A leucine on a loop near the start of the chain marks this site on a Kribbella PemK/MazF family toxin, part of a type II toxin-antitoxin system. The site also offers nonpolar valines and an acidic edge.

Target sequence: MSGPTEEVPAMSLLGVPVRRPAIQTAYWMPHELYDETDDRDHPVLVVSVDEVTRMAQVVTRTSNVGAGGPRAVSHPPEPQLQLDKPGWWRVFKRHHVPWVHFADEDVDVLGKIDAKTWERVLQALTGTEGPL

Starting 71-residue minibinder: QPIKITAEQAKKYLRLIEKYGGDEKLKDLQAYYKEKFKAAEERGEEPEIEDPQSFHYFKAKLRRLIRRKEQ

Folding the sequences together gives this model.
């Protein structure tokens, strides 16, 4: 451990707790917090973090075969991250999520995905939407 | 970084606060945004939101409250 202090939560100007999301890290998040038009919850993977706007870009995971869309990145089950089923990261569609949503009481941190899958995600994101 | 919302969006939130307001955890933010949006409407201006994270928080909690009540 490189320090004696525990993590201190950040606050917005009006005192709402915010959490800086971790890149390469999966979270479980209610769909309202990343896509208010969807009616299904999915794990999300943080692919970029913007310090200025305090926003993040995420992609969702599906376990439905064929539902991954173009350039989907397969990810075998990873029970340590509570990803018990085979899945695919939907890299074709990014969602923009404010940091405050990562501090929501209904959001769980699942953990950092393995480097091989992460590299495949980064490769697949090249040329999709705008810059990360 | 402050953001602006349209007068239409501000009116929408005023109506939603009136209909679904009263949540104890959101009381201070509801009052803050209600007053801000009313003041901007009286001046014919688009409101400016100085704390976008608190507004995102407010919107998300309000949406989930509405969903629970409509079920």
């Amino acid at each position: 451990m490189s320090g004696p202090t525990e993590e201190v939560p950040a606050m917005s100007l009006l005192g709402v707790p915010v959490r800086r999301p971790a890149i390469q890290t999966a979270y479980w998040m209610p769909h309202e917090l990343y896509d208010e038009t969807d009616d299904r919850d999915h794990p999300v993977l943080v692919v970029s973090v913007d310090e200025v706007t305090r926003m993040a870009q995420v992609v969702t995971r599906t376990s439905n075969v064929g539902a991954g869309g173009p350039r989907a990145v397969s990810h075998p089950p990873e029970p340590q991250l509570q990803l018990d089923k085979p899945g695919w990261w939907r890299v074709f569609k990014r969602h923009h999520v404010p940091w405050v949503h990562f501090a929501d009481e209904d959001v769980d941190v699942l953990g950092k995905i393995d480097a091989k899958t992460w590299e495949r995600v980064l490769q697949a994101l090249t040329g999709t939407e705008g810059p990360l | 970084q402050p953001i602006k919302i349209t007068a239409e969006q501000a009116k929408k939130y005023l109506r939603l606060i009136e209909k679904y307001g009263g949540d104890e955890k959101l009381k201070d933010l509801q009052a803050y945004y209600k007053e801000k949006f009313k003041a901007a409407e009286e001046r014919g201006e688009e409101p400016e939101i100085e704390d976008p994270q608190s507004f995102h928080y407010f919107k998300a909690k309000l949406r989930r409250l509405i969903r629970r009540k409509e079920q």

Every structure and outcome here reflects a computed view of the interface, with nothing measured in a lab.

At the start, binder Asp51, on a loop, and Tyr32, on helix 2, meet target Leu14, while binder helix 3 supplies most other contacts. Each variant makes replacements in the best binder so far, called the parent.

## Positions 56 and 64

Is the His56Val, Arg64His variant predicted to bind more strongly or more weakly than the parent? Far more weakly. On helix 3, the parent's His56 rests on target Pro98, and its Arg64 forms salt bridges with target Asp104 and Asp106. The variant cannot be placed reliably. Shorter side chains may miss those partners, but neither replacement is tested alone.

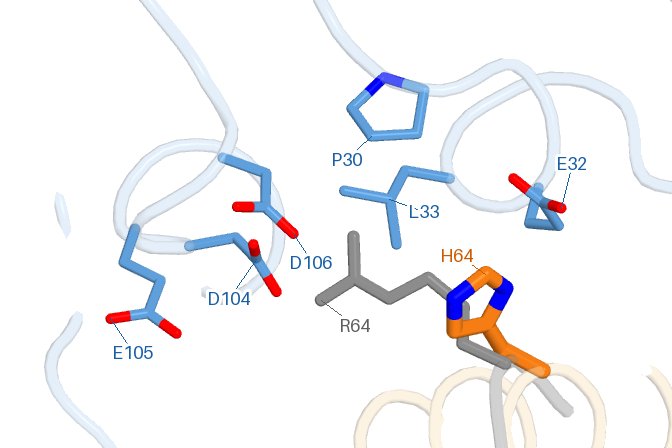
Arg64His near target Asp104 and Asp106, with the old side chain gray, the new one orange and target residues blue. Only one of the repeated predictions is pictured each time, with dashes for its possible hydrogen bonds; the text follows the consensus of the predictions, so the two can differ.

## Positions 53 and 63

Would Gln53Arg with Arg63Met give a better binder? No, a much worse one is predicted, with no dependable pose. Binder Gln53, on helix 3, hydrogen-bonds to the backbone of target Arg54, Trp99 and Val100, a fit that the longer arginine probably cannot copy. Methionine also lacks the charge that pairs binder Arg63 with target Glu36.

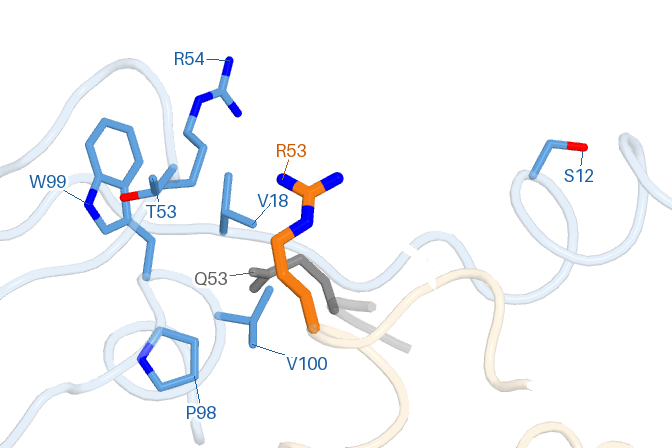
Gln53Arg beside target Arg54, Trp99 and Val100.

## Positions 32 and 33

How do Tyr32Val and Tyr33Glu alter the interaction? It is greatly diminished in the prediction, and the binder's placement becomes uncertain. The parent's Tyr32 lies against target Leu14, which its Tyr33 only grazes. Losing both rings may uncover that leucine or unsettle helix 2.

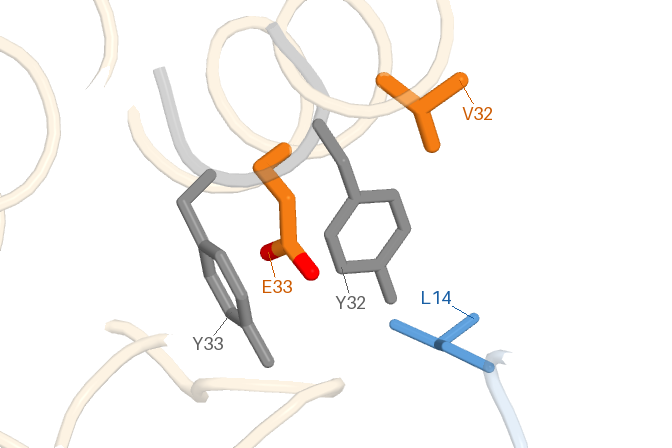
Tyr32Val and Tyr33Glu near target Leu14, overlaid on the parent's pose.

## Positions 33 and 68

What is the expected outcome of Tyr33Leu with Arg68Tyr? Severely impaired binding, with no convincing pose. Binder Tyr33 hardly reaches target Leu14, and Arg68 on helix 3 has no consistent partner, so the contacts do not explain this loss.

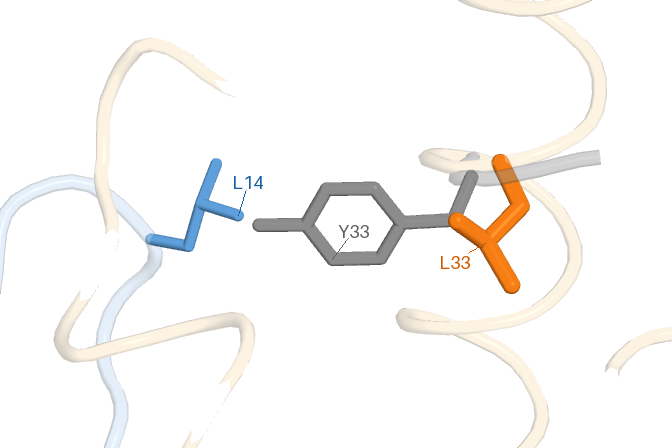
Tyr33Leu near target Leu14.

## Positions 32 and 57

Is Tyr32Trp with Tyr57Asp stronger or weaker than the parent? Its predicted binding is far weaker, and no reliable complex emerges. Binder Tyr57, on helix 3, covers target Val16 and Val100, a nonpolar surface likely to disfavor aspartate. The larger tryptophan might also crowd target Leu14.

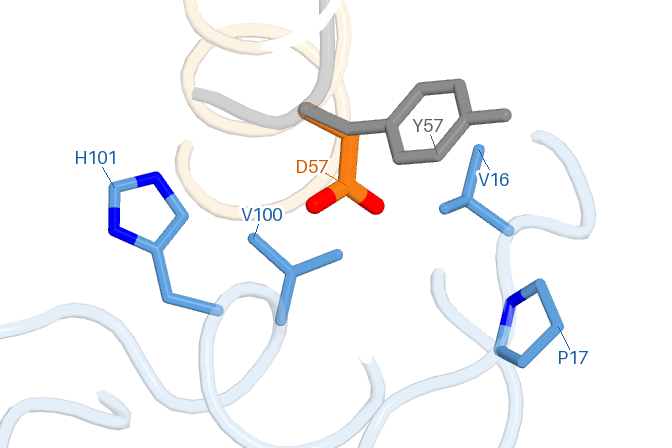
Tyr57Asp near target Val16 and Val100, overlaid on the parent's pose.

## Positions 53 and 57

Would ordering Gln53Thr with Tyr57Phe yield a better binder? No, a far worse one is expected, with its position unresolved. Phenylalanine keeps a ring for the target valines, while threonine may be too short for glutamine's bonds to the target backbone. The missing tyrosine hydroxyl could matter too.

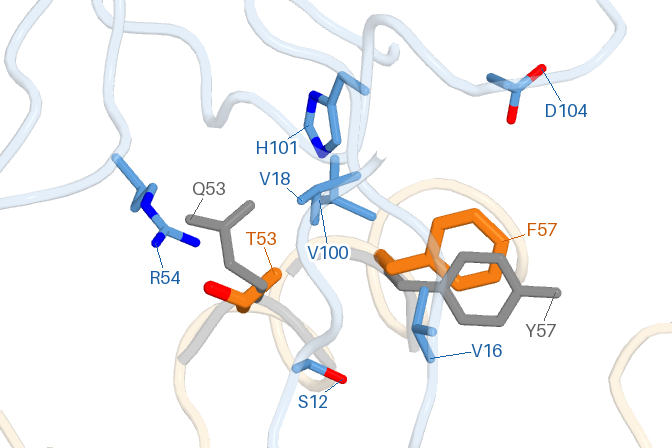
Gln53Thr and Tyr57Phe among target Val16, Arg54 and Val100.

## Positions 56 and 63

What do His56Tyr and Arg63Lys do to the interaction? They enhance it in the model. Binder Tyr56 keeps the contact with target Pro98 and adds target Met55, while lysine preserves the salt bridge to target Glu36. The larger ring plausibly covers more nonpolar surface. Both replacements pass into the new parent.

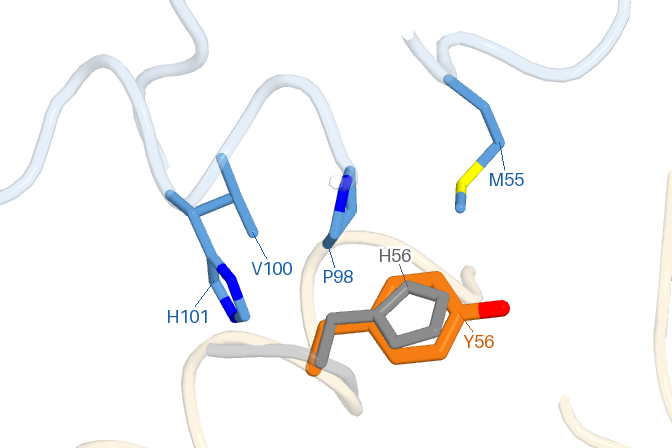
His56Tyr beside target Met55 and Pro98.

## Positions 51 and 56

How does binding fare with Asp51Thr and Tyr56Leu? It is predicted to be heavily impaired, with no trustworthy pose. Binder Asp51 hydrogen-bonds to target Ser12 and the backbone of target Leu13 and Leu14. Threonine probably cannot reproduce that network, and leucine gives up the ring lying on target Met55 and Pro98.

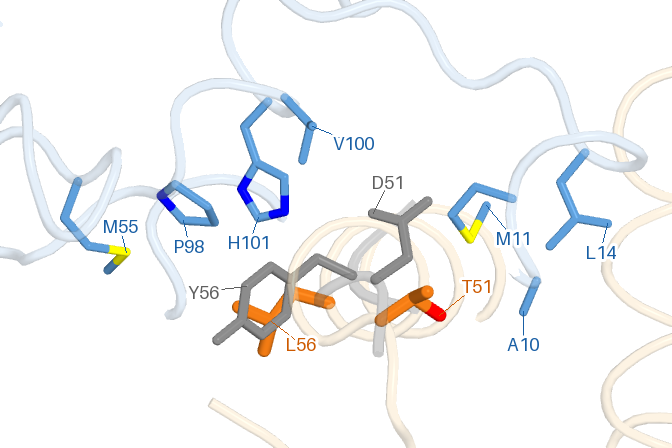
Asp51Thr and Tyr56Leu with target Leu14, Met55 and Pro98.

## Positions 32 and 53

Does Tyr32Trp with Gln53Met make a stronger or a weaker binder? A far weaker one by prediction, lacking a settled pose. Methionine is about as long as glutamine but has no amide to bond with the target backbone. Tryptophan's bulk near target Leu14 remains another possible cause.

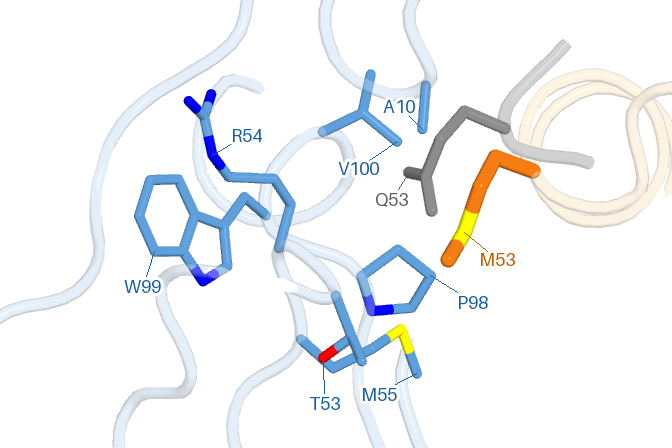
Gln53Met near target Arg54, Trp99 and Val100.

## Positions 47 and 63

Would Pro47Ala with Lys63Arg improve on the parent? No, modelled binding is about equivalent, so the parent stays. Binder loop position 47 has no regular target contact either way. Arginine keeps the bridge to target Glu36 and adds a backbone hydrogen bond to target Glu32. Since restoring it changes little, the earlier gain probably owes more to binder Tyr56.

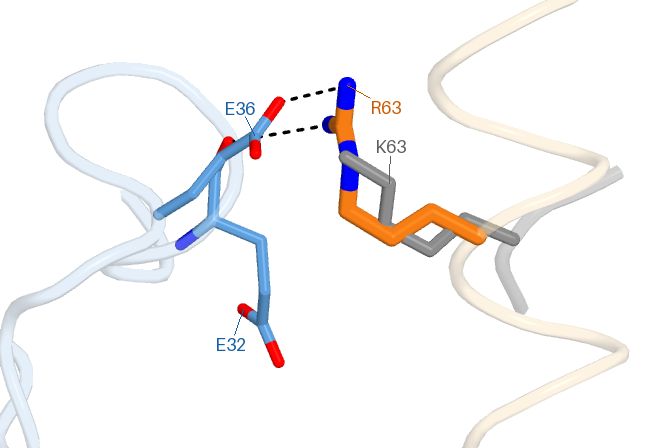
Lys63Arg beside target Glu32 and Glu36.

## Positions 63 and 64

How do Lys63Met and Arg64Val affect the interaction? They leave its predicted strength essentially unaltered, and neither is kept. Methionine only brushes target Glu36, valine drops the bridges to target Asp104 and Asp106, and binder Lys61 loses its bridge to target Glu105. Competition from water may make these charge pairs worth little.

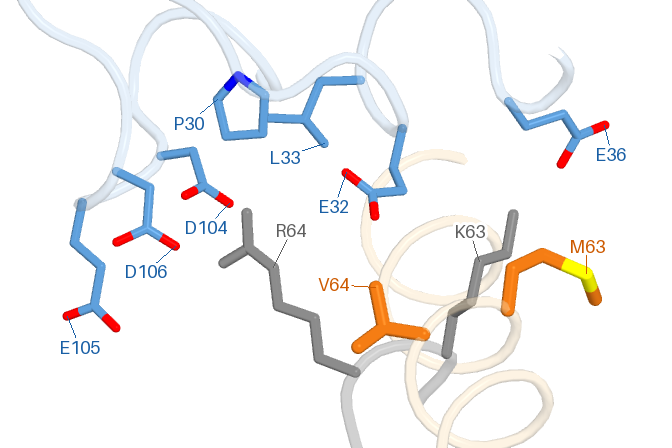
Lys63Met and Arg64Val facing target Glu36, Asp104 and Asp106.

## Positions 51 and 67

What outcome follows Asp51Asn with Arg67Lys? Sharply impaired predicted binding, and no secure placement. Asparagine keeps aspartate's shape but loses the charge that may suit the backbone NH groups of target Leu13 and Leu14. On helix 3, lysine stays positive but might pair less well with target Glu32.

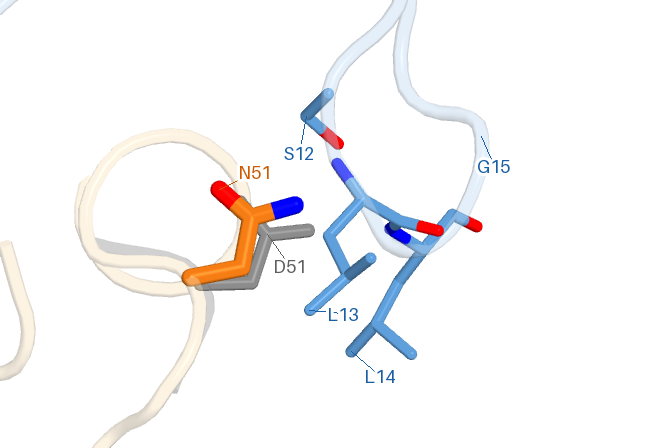
Asp51Asn by target Ser12, Leu13 and Leu14, overlaid on the parent's pose.

## Positions 56 and 64 again

Which describes Tyr56Leu with Arg64Lys, stronger or weaker? Much weaker, as computed. Leucine holds target Pro98 but loses target Met55. Lysine keeps the bridge to target Asp106 alone, and binder Lys61 no longer pairs with target Glu105. Because a variant with valine at 64 is tolerated, the missing ring is the likelier cause.

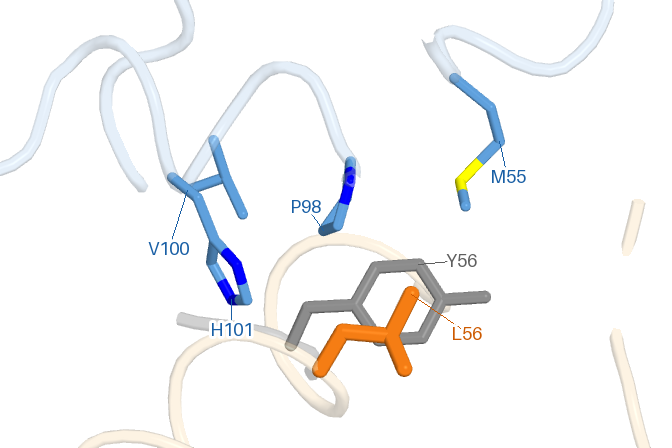
Tyr56Leu beside target Met55 and Pro98.

## Positions 50 and 60

Would Glu50Asp with Ala60His give a better binder? Yes, a better one is predicted, and it becomes the parent. On helix 3, histidine settles against target Leu33, which alanine scarcely reaches, and binder Ser54 gains a hydrogen bond to target Ser12. Either acid at loop position 50 just skims target Leu13. Filling space at 60 may help, though the replacements are not separated.

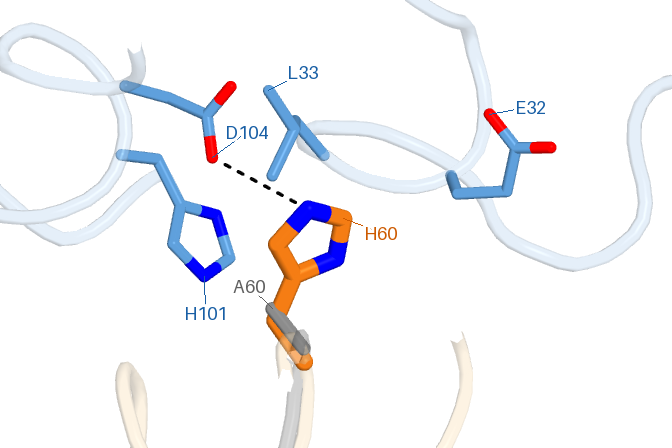
Ala60His near target Leu33 and His101.

## Positions 57 and 60

How do Tyr57Met and His60Phe change the interaction? The modelled interaction is diminished. Methionine still meets target Val16 and Val100, and phenylalanine touches target Leu33 and Asp104. Binder Ser54 trades its bond to target Ser12 for contact with target Val16. That trade, or a nonpolar ring beside an acid, may account for the decline.

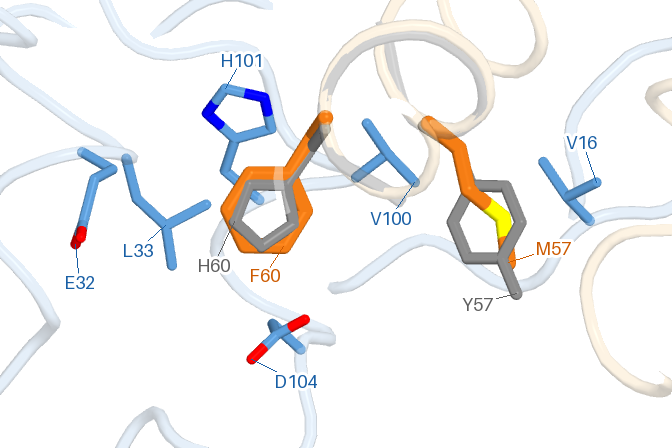
Tyr57Met and His60Phe with target Val16, Leu33, Val100 and Asp104.

## Positions 51 and 60

What becomes of binding with Asp51Trp and His60Tyr? It is greatly impaired in the prediction. Tryptophan touches target Leu13 but makes none of aspartate's hydrogen bonds, and binder Ser54 leaves target Leu14. Tyrosine meets target Leu33 and Asp104. The lost loop bonds seem the larger problem, although tyrosine may contribute.

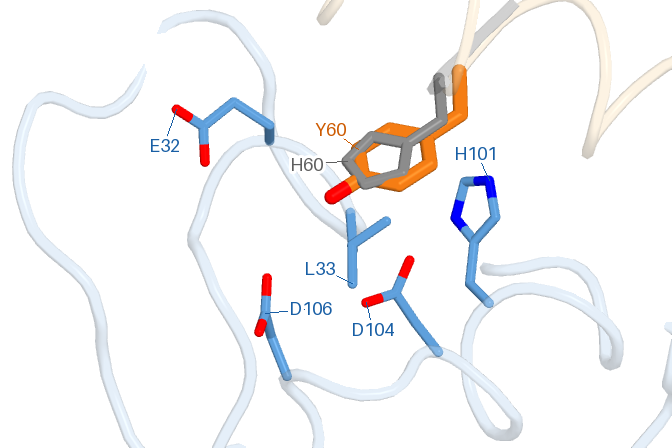
His60Tyr near target Leu33 and Asp104.

## Positions 57 and 67

Is Tyr57Ile with Arg67Met expected to be stronger or weaker? Weaker. Isoleucine keeps target Val100 but misses target Val16, suggesting that it spans this patch less well. Methionine loses arginine's faint contact with target Glu32, and the bond from binder Ser54 to target Ser12 disappears.

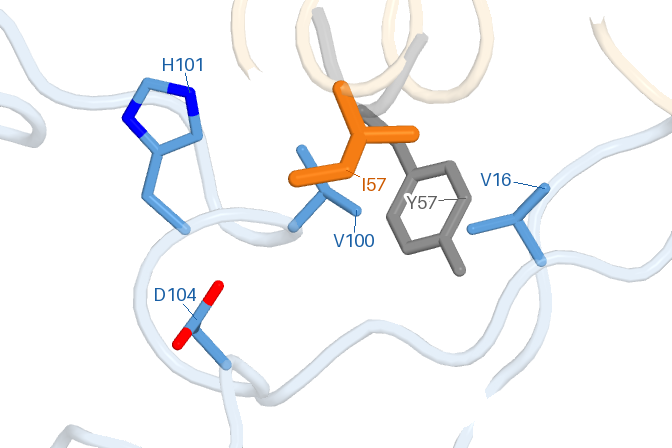
Tyr57Ile near target Val16 and Val100.

## Positions 53 and 61

Would Gln53Glu with Lys61Gln beat the parent? No, its computed binding is far worse. Glutamate gains a salt bridge to target Arg54 but forfeits the backbone hydrogen bonds, plausibly because it lacks glutamine's donor group. Binder position 61 also loses its bridges to target Asp104 and Glu105, and binder Ser54 its bond to target Ser12.

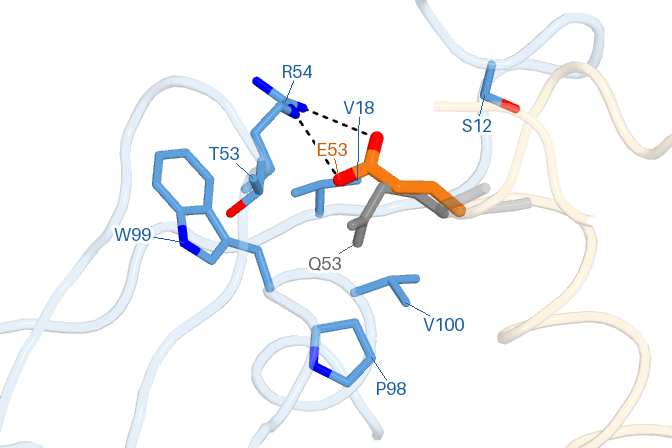
Gln53Glu beside target Val18, Arg54 and Val100.

## Positions 29 and 51

How does the interaction respond to Leu29Ala and Asp51Ser? It is predicted to fall steeply, leaving no clear pose. Binder Leu29, on helix 2, leans on target Leu14, whose backbone bonds to binder Asp51. Shortening both side chains probably loosens the hold on that target loop.

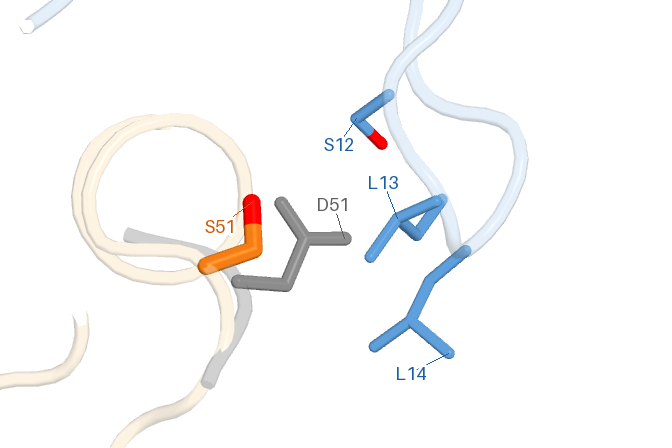
Asp51Ser by target Ser12, Leu13 and Leu14, overlaid on the parent's pose.

## What does this target want?

The best design carries Glu50Asp, His56Tyr, Ala60His and Arg63Lys. It is predicted to bind far better than the start, with a confidently modelled interface.

Final sequence: QPIKITAEQAKKYLRLIEKYGGDEKLKDLQAYYKEKFKAAEERGEEPEIDDPQSFYYFKHKLKRLIRRKEQ

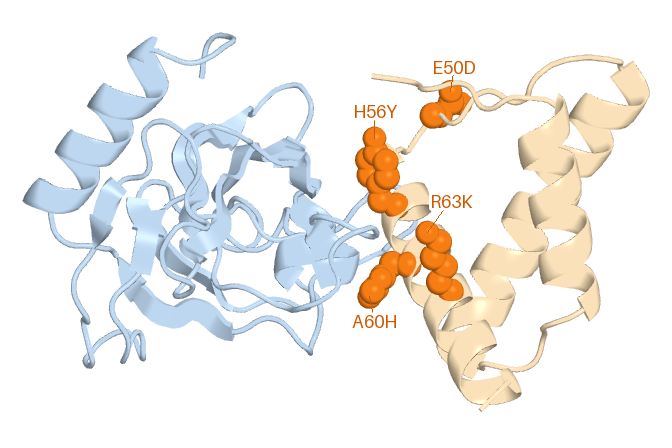
The final complex, with the target pale blue, the binder pale orange and changed side chains as orange spheres.

The predictions favor precise polar contacts with the target backbone: binder Asp51 at the target's Ser12 to Leu14 loop, and binder Gln53 at target Arg54, Trp99 and Val100. Every variant altering either fares far worse, even with a close chemical relative, although each also carries a second replacement.

Around these, the predictions favor broad packing, with binder Leu29 and Tyr32 on target Leu14, binder Tyr56 across target Met55 and Pro98, binder Tyr57 over target Val16 and Val100, and binder His60 against target Leu33. Positive side chains complement the acidic edge, but those at binder positions 63 and 64 appear dispensable. The predictions argue against giving up the rings at 56 and 57, enlarging the ring at 60, or exchanging backbone hydrogen bonds for a salt bridge.